Biochemist: What is the target, and what does the starting design look like?

The target is YceD, the large ribosomal RNA subunit accumulation protein from Psittacicella: MNVKIPAFINIRNEANRRSDFKGIIQKDNFKRFPLDTVKSINSDAEVELSCEFDYEKHPLARGKAKINVTSTCMRCMEDFSYDVIAEFILCAVSSEEQADSLPPEYSPLLINEFGEVNLIEGIEEELIMNIALTPKHPNESCNPFLDATEYADEDEEEHTPVNNPFAALNELKGKLGK

The starting design is a 68-residue minibinder: NIEYLMMKLEQLKAKLEHLKILLKKFEKRAKENGDKKEDESLIKRIRWRIKRIKRMMRKIKRKMRAAQ

Here is the predicted structure of the unmutated complex.
Amino acid sequence: MNVKIPAFINIRNEANRRSDFKGIIQKDNFKRFPLDTVKSINSDAEVELSCEFDYEKHPLARGKAKINVTSTCMRCMEDFSYDVIAEFILCAVSSEEQADSLPPEYSPLLINEFGEVNLIEGIEEELIMNIALTPKHPNESCNPFLDATEYADEDEEEHTPVNNPFAALNELKGKLGK
Amino acid sequence: NIEYLMMKLEQLKAKLEHLKILLKKFEKRAKENGDKKEDESLIKRIRWRIKRIKRMMRKIKRKMRAAQ
């Protein structure tokens, strides 16, 4: 079932219920995205997350978000589309001091006066952190002089972030957090 | 384990450099676009993440010195 991801949630309450969310964030919500390296957002964000407590009773929203974007390749200057994927562990905190005490793999979100976090802004930030700063086609043969990729047979669908060092770090961040 | 601490430190260094580049890009955009409130909010949040990462890096470096 594709439901809209709520803009604000109380992660502590959802962790008590062990809630799962699987749905979308409409791309119109991404006002701070794209950067100069992203020409357009092609899709709504697909989001999966689960709310839980860690062993120290920190309320977490653990999951991933994926959005498809168009960038200009910095090698050949042609446009191409690719997925930006953010894997995250969001943690509700009441202060910057509490945030400073968390493991580095947690992404703290400050709660509001109602105990809620702005989930959509938090997920937008995780996606922004995963934008390729120097976007390039995944294969090395994107030379416009050649008119075709030398490995056309390797025209596999691109499901991974392109040249994004943050993607590798995010994967390790999730594993270390366990 | 000092190898684990070294790995975490390298991960944080890479994240820090990425965030510094993002910060410069958003600061440039904010200047060009006349200080949109959403850009100012994001810039503050990126600066906060940078500050937090630097603090974590200092803590890891202290643990590494104590383990040597």

Structural biologist: Every structure and binding effect here is a computational prediction, with no laboratory measurement behind it. The binder lays two helices against YceD. The first rests on the target's Ile128, Met129 and Leu133 and reaches the loop around Arg32. The second runs past the target's acidic Glu125 and Glu126 toward Pro108 and Pro104. Each step edits the template, meaning the best binder so far.

Biochemist: What does Met56→Leu do, in the second helix?

Structural biologist: Computed binding stays about level. Both side chains lie against the target's Pro104, so either hydrophobic shape seems to serve. The template keeps methionine.

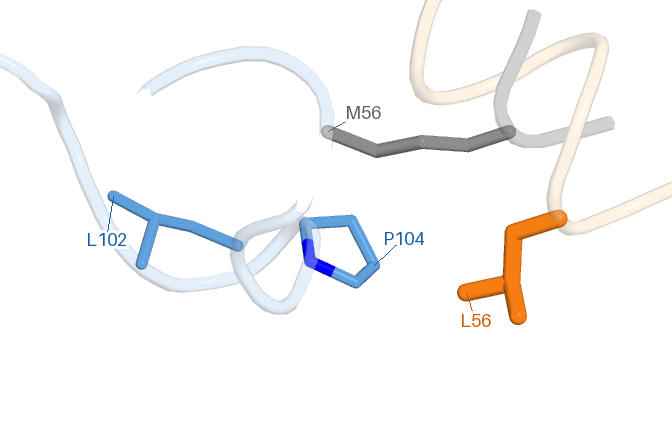
Met56→Leu beside the target's Leu102 and Pro104, with the old side chain gray, the new one orange and target residues blue. Each close-up shows one of several predicted models, with close polar atoms joined by dashes; the description keeps to bonds found in a majority of the models.

Biochemist: And Leu12→Asn, Phe26→Asn, Glu38→Pro and Arg52→His together?

Structural biologist: They are predicted to make little difference, so none is kept. Position 12 is off the interface, and Asn26 loses the target's Ile128. Pro38 makes a backbone hydrogen bond to the target's Arg32, while His52 trades Tyr106 and Pro108 for Pro104. The binder's Arg45 gains a hydrogen bond to Ser107. Gains and losses may cancel.

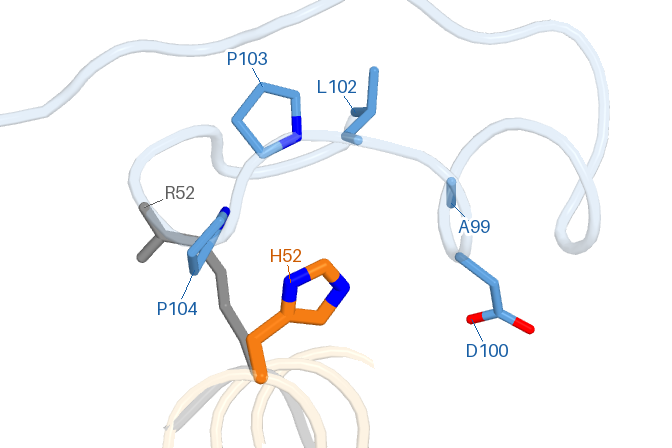
Arg52→His near the target's Asp100, Leu102 and Pro104, with the old binder laid onto the new pose.

Biochemist: What about Gln11→Gly, Lys15→Met, His18→Leu and Leu42→Gln?

Structural biologist: Computed binding goes down sharply, and the template stands. The variant has no reliable placement, so any explanation is tentative. Leucine cannot reproduce His18's hydrogen bond to the target's Met129 backbone, and glutamine puts a polar group where Leu42 meets the target's Ile128. Glycine may also weaken the first helix.

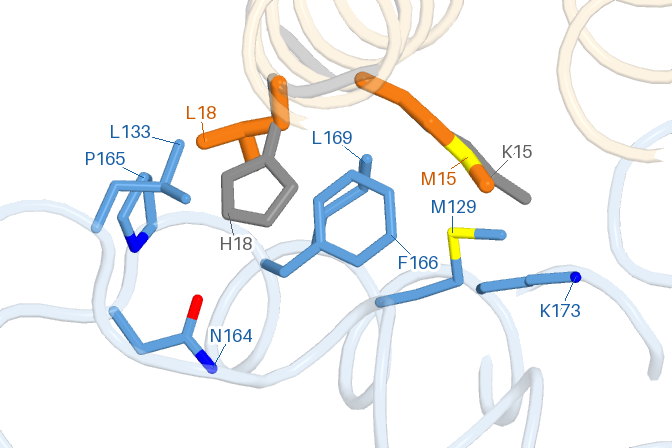
His18→Leu and Lys15→Met near the target's Met129 and Leu133, with the variant laid onto the template's pose.

Biochemist: How does Arg52→Ser fare alone?

Structural biologist: It is predicted to improve binding greatly, and it becomes the template. Arginine's hydrogen bond to the target's Tyr106 backbone and its contact with Pro108 go, and serine sits against Pro104. Along the same helix, the binder's Ser41, Leu42 backbone and Arg45 gain hydrogen bonds to the target's Arg32, Glu125 and Ser107, respectively. A small residue probably lets the helix settle better. Histidine may have been too bulky for the full benefit, or its companion edits may have masked it.

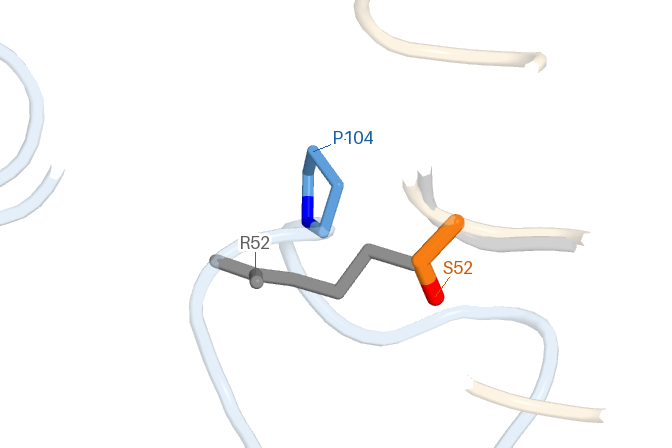
Arg52→Ser beside the target's Pro104, with the old binder laid onto the new pose.

Biochemist: What comes of Phe26→Tyr, Glu38→Lys, Lys44→Arg and Lys59→Arg?

Structural biologist: Computed binding goes up, and all four enter the template. Tyr26 keeps the ring against the target's Pro34 and Ile128, and its hydroxyl allows a hydrogen bond to the Arg32 backbone. Lys38 bonds to the target's Lys31 backbone. Arg44 exchanges a salt bridge with the target's Glu96 for contact with Leu110, while Arg59 pairs with Glu105, where lysine had no steady partner. The credit belongs to the group.

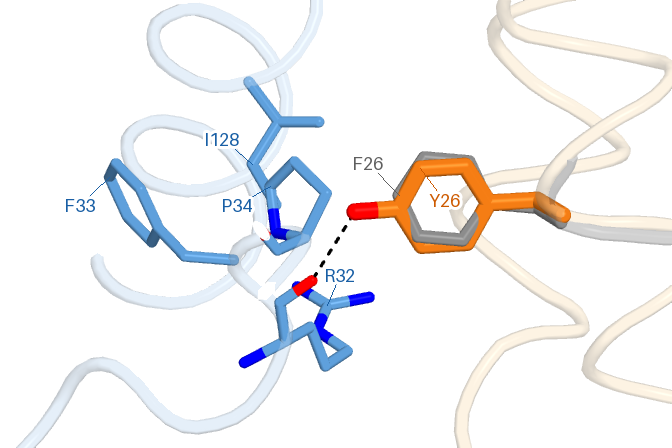
Phe26→Tyr among the target's Arg32, Phe33, Pro34 and Ile128.

Biochemist: And His18→Met, Leu19→Val, Lys25→Asn and Arg29→Phe, all in the first helix?

Structural biologist: That set is predicted to impair binding and is dropped. Met18 still touches the target's Leu133 but loses histidine's hydrogen bonds to the Met129 and Ile131 backbone. The shorter Val19 no longer reaches Met129. Asn25 gives up the salt bridge with the target's Asp36, and Phe29 the bond to the Arg32 backbone. The helix seems to lose its grip in several places at once.

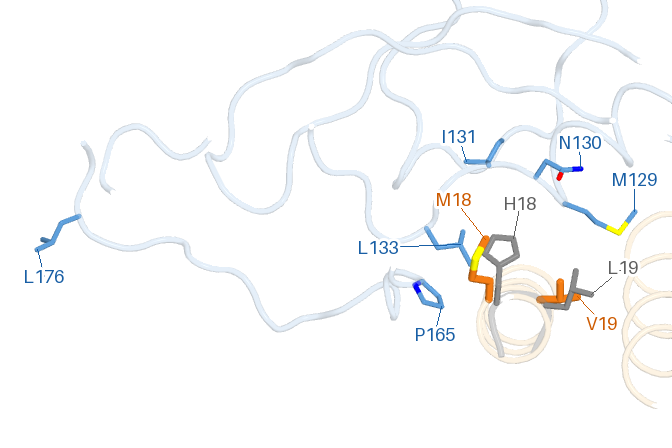
His18→Met and Leu19→Val near the target's Met129, Ile131 and Leu133.

Biochemist: Does Lys28→Gln change anything?

Structural biologist: Computed binding hardly moves. Neither residue makes a lasting target contact from this spot on the first helix, so the charge appears dispensable. Lysine stays.

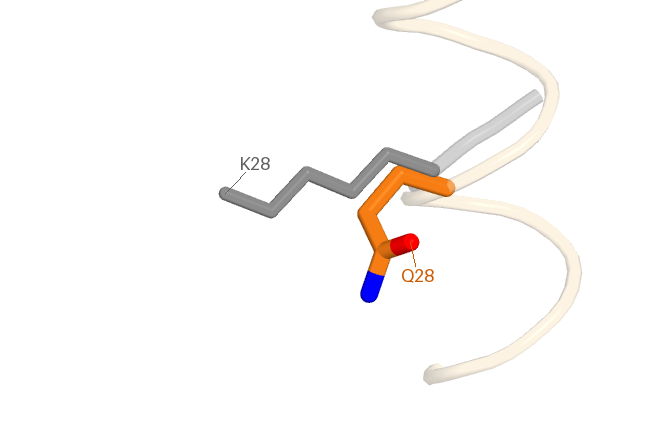
Lys28→Gln, with no target residue close enough to be drawn.

Biochemist: What about Asp39→Tyr, early in the second helix?

Structural biologist: Predicted binding is much the same, and so the template is unchanged. The ring lies against the target's Arg32, which aspartate only grazes. The binder's Arg29 switches from the Arg32 backbone to a salt bridge with Asp36, while Leu22 and Tyr26 lose the target's Leu133 and Pro34, respectively. It looks like an even trade.

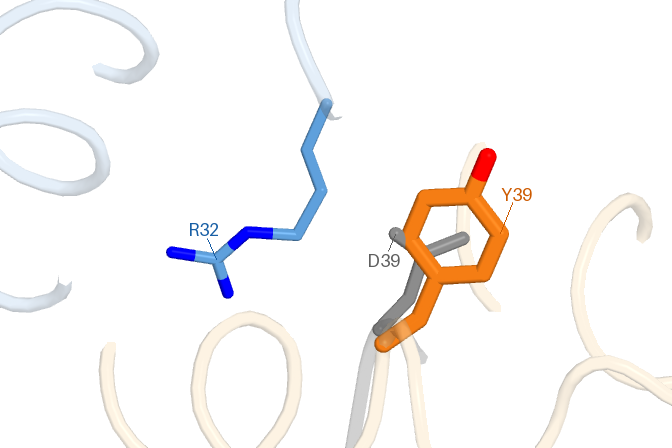
Asp39→Tyr beside the target's Arg32.

Biochemist: How does Arg55→Leu turn out?

Structural biologist: It leaves computed binding roughly where it was and is not adopted. Leucine loses the hydrogen bond to the target's Leu102 backbone but still covers Pro104, which the binder's Arg59 now touches too. That bond seems replaceable.

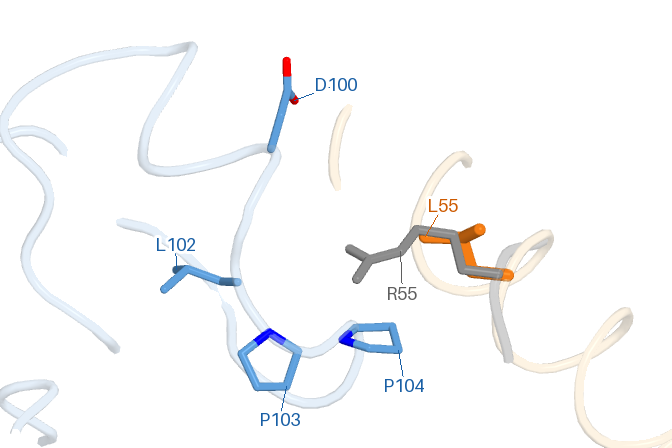
Arg55→Leu near the target's Asp100, Leu102, Pro103 and Pro104.

Biochemist: And Lys38→Ala?

Structural biologist: No real change in binding is predicted, and lysine remains. Alanine loses the bond to the target's Lys31 backbone and only brushes Arg32, while the binder's Ser41 gains a hydrogen bond to Glu121. This suggests that the earlier group's gain does not depend on Lys38.

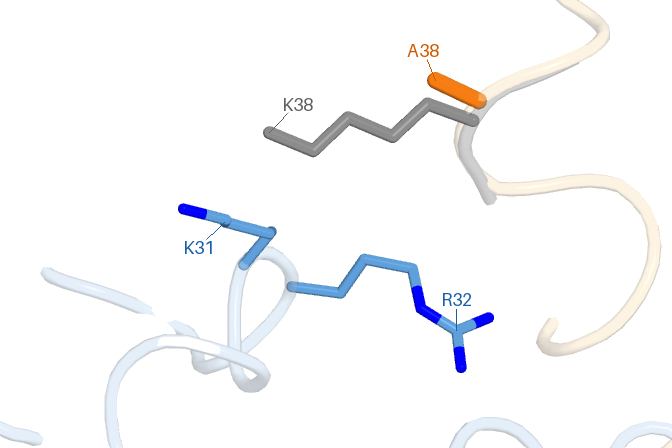
Lys38→Ala beside the target's Lys31 and Arg32.

Biochemist: What happens with Lys15→Asn?

Structural biologist: Computed binding holds about steady, and the edit is left out. In the template, Lys15 hydrogen-bonds to the target's Asn130 and the Met129 backbone. The shorter asparagine touches the target's Asn163 instead. Bonds at this edge of the interface may be worth little more than bonds to water.

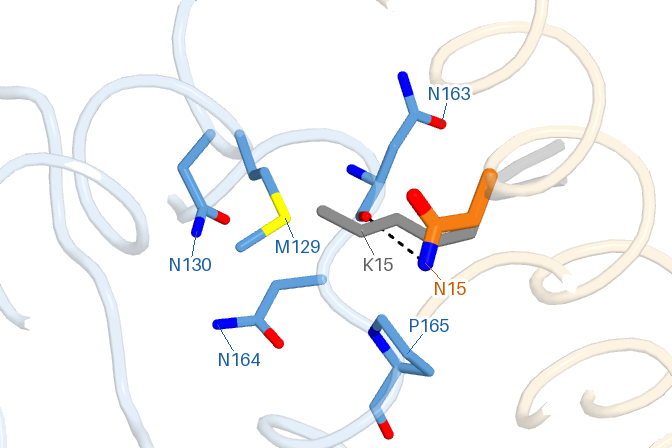
Lys15→Asn near the target's Met129, Asn130 and Asn163.

Biochemist: What of Lys25→Arg, Arg29→Phe, Leu42→Ile and Arg45→Leu?

Structural biologist: They are predicted to impair binding severely and are discarded. Arg45 forms salt bridges with the target's Glu125 and Glu126, and hydrogen bonds to Ser107 and the Pro108 and Gly122 backbone. Leucine still touches that patch but can make none of those bonds. Ile42 keeps leucine's packing but loses the backbone bond to Glu125. Arg25 swaps the target's Asp36 for Thr37, and Phe29 swaps Arg32 for Pro34. I suspect Arg45→Leu most, since it leaves acidic groups without their partner, but it is not tested alone.

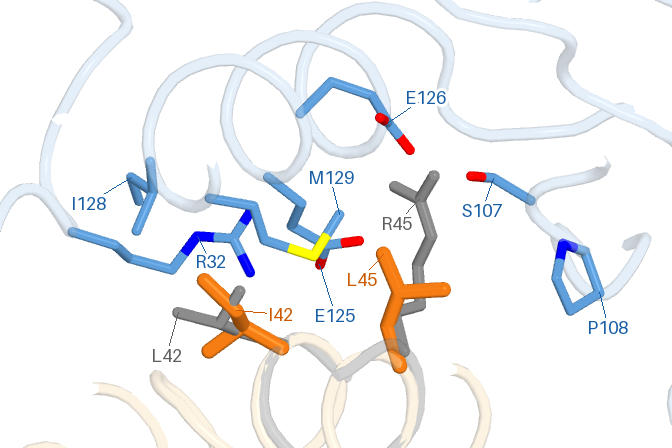
Arg45→Leu and Leu42→Ile near the target's Ser107, Glu125, Glu126 and Ile128.

Biochemist: And Lys15→Tyr, His18→Leu, Ile46→Leu and Trp48→Lys?

Structural biologist: Computed binding goes down steeply, so the template is retained. Trp48 spreads across the target's Glu96, Ala99, Pro108 and Leu110. Lysine keeps Pro108 and forms salt bridges with Glu96 and Asp100, but these may be poor compensation for a broad ring. Leu18 lacks histidine's hydrogen bonds, and the binder's Leu22 loses the target's Met129. Tyr15 and Leu46 both stay in touch with Met129. Positions 18 and 48 are the likeliest causes, though I cannot separate them.

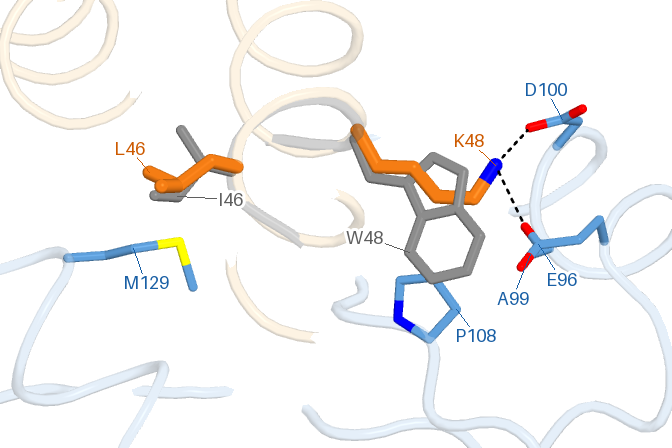
Trp48→Lys and Ile46→Leu near the target's Glu96, Asp100, Pro108 and Met129, with the old binder laid onto the new pose.

Biochemist: What does Glu17→Leu do?

Structural biologist: Predicted binding is essentially unchanged, and glutamate stays. Neither side chain engages the target steadily from this position on the first helix, so the added hydrophobic surface presumably finds no partner.

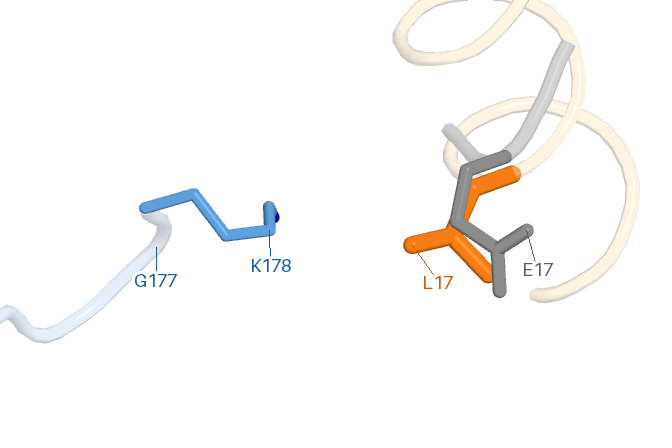
Glu17→Leu near the target's Gly177 and Lys178.

Biochemist: And Leu22→Met?

Structural biologist: Computed binding is about equal, so leucine is kept. Methionine still meets the target's Ile128 and Met129, although it loses Leu133 and the binder's Tyr26 loses Pro34. This hydrophobic patch seems to tolerate a slightly different shape.

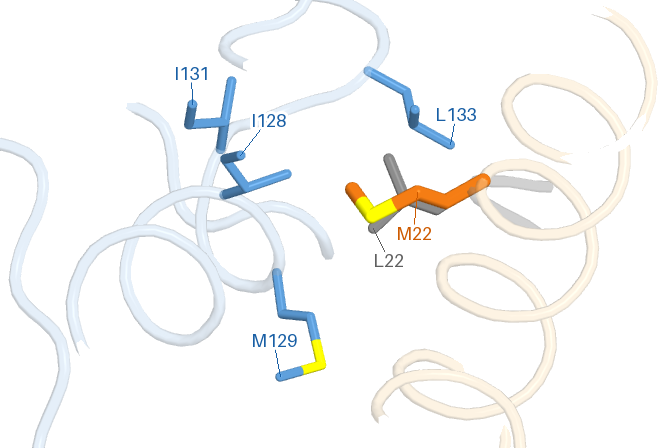
Leu22→Met among the target's Ile128, Met129, Ile131 and Leu133.

Biochemist: Which design comes out best overall?

Structural biologist: The one carrying Arg52→Ser, Phe26→Tyr, Glu38→Lys, Lys44→Arg and Lys59→Arg. It is predicted to bind far better than the start, with a confidently modelled interface.

Its sequence is: NIEYLMMKLEQLKAKLEHLKILLKKYEKRAKENGDKKKDESLIRRIRWRIKSIKRMMRRIKRKMRAAQ

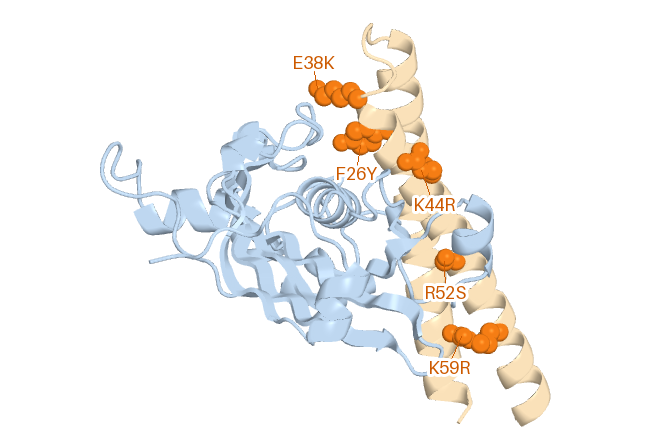
The whole final complex, with the target pale blue, the binder pale orange and side chains that differ from the start as orange spheres.

Biochemist: So what does this target want from a binder?

Structural biologist: On the binder's second helix, the predictions favor a small residue at 52, the clearest result from a single edit. They also favor arginines at 45 and 49 facing the target's Glu125 and Glu126, and a broad aromatic at 48 over Pro108 and Leu110. Hydrophobic residues at 19, 22, 42 and 46 cover the target's Ile128 and Met129. His18, Tyr26 and Arg29 bond to exposed target backbone, while Lys25 and Arg59 meet acidic partners. The support for these other positions comes mostly from grouped edits or contacts alone.

Binder positions 15, 17, 28, 38, 39, 55 and 56 tolerate the single edits tried. The predictions argue against a long arginine at 52 and, less firmly, against losing the tryptophan at 48 or putting hydrophobic residues in place of His18, Arg29 and Arg45.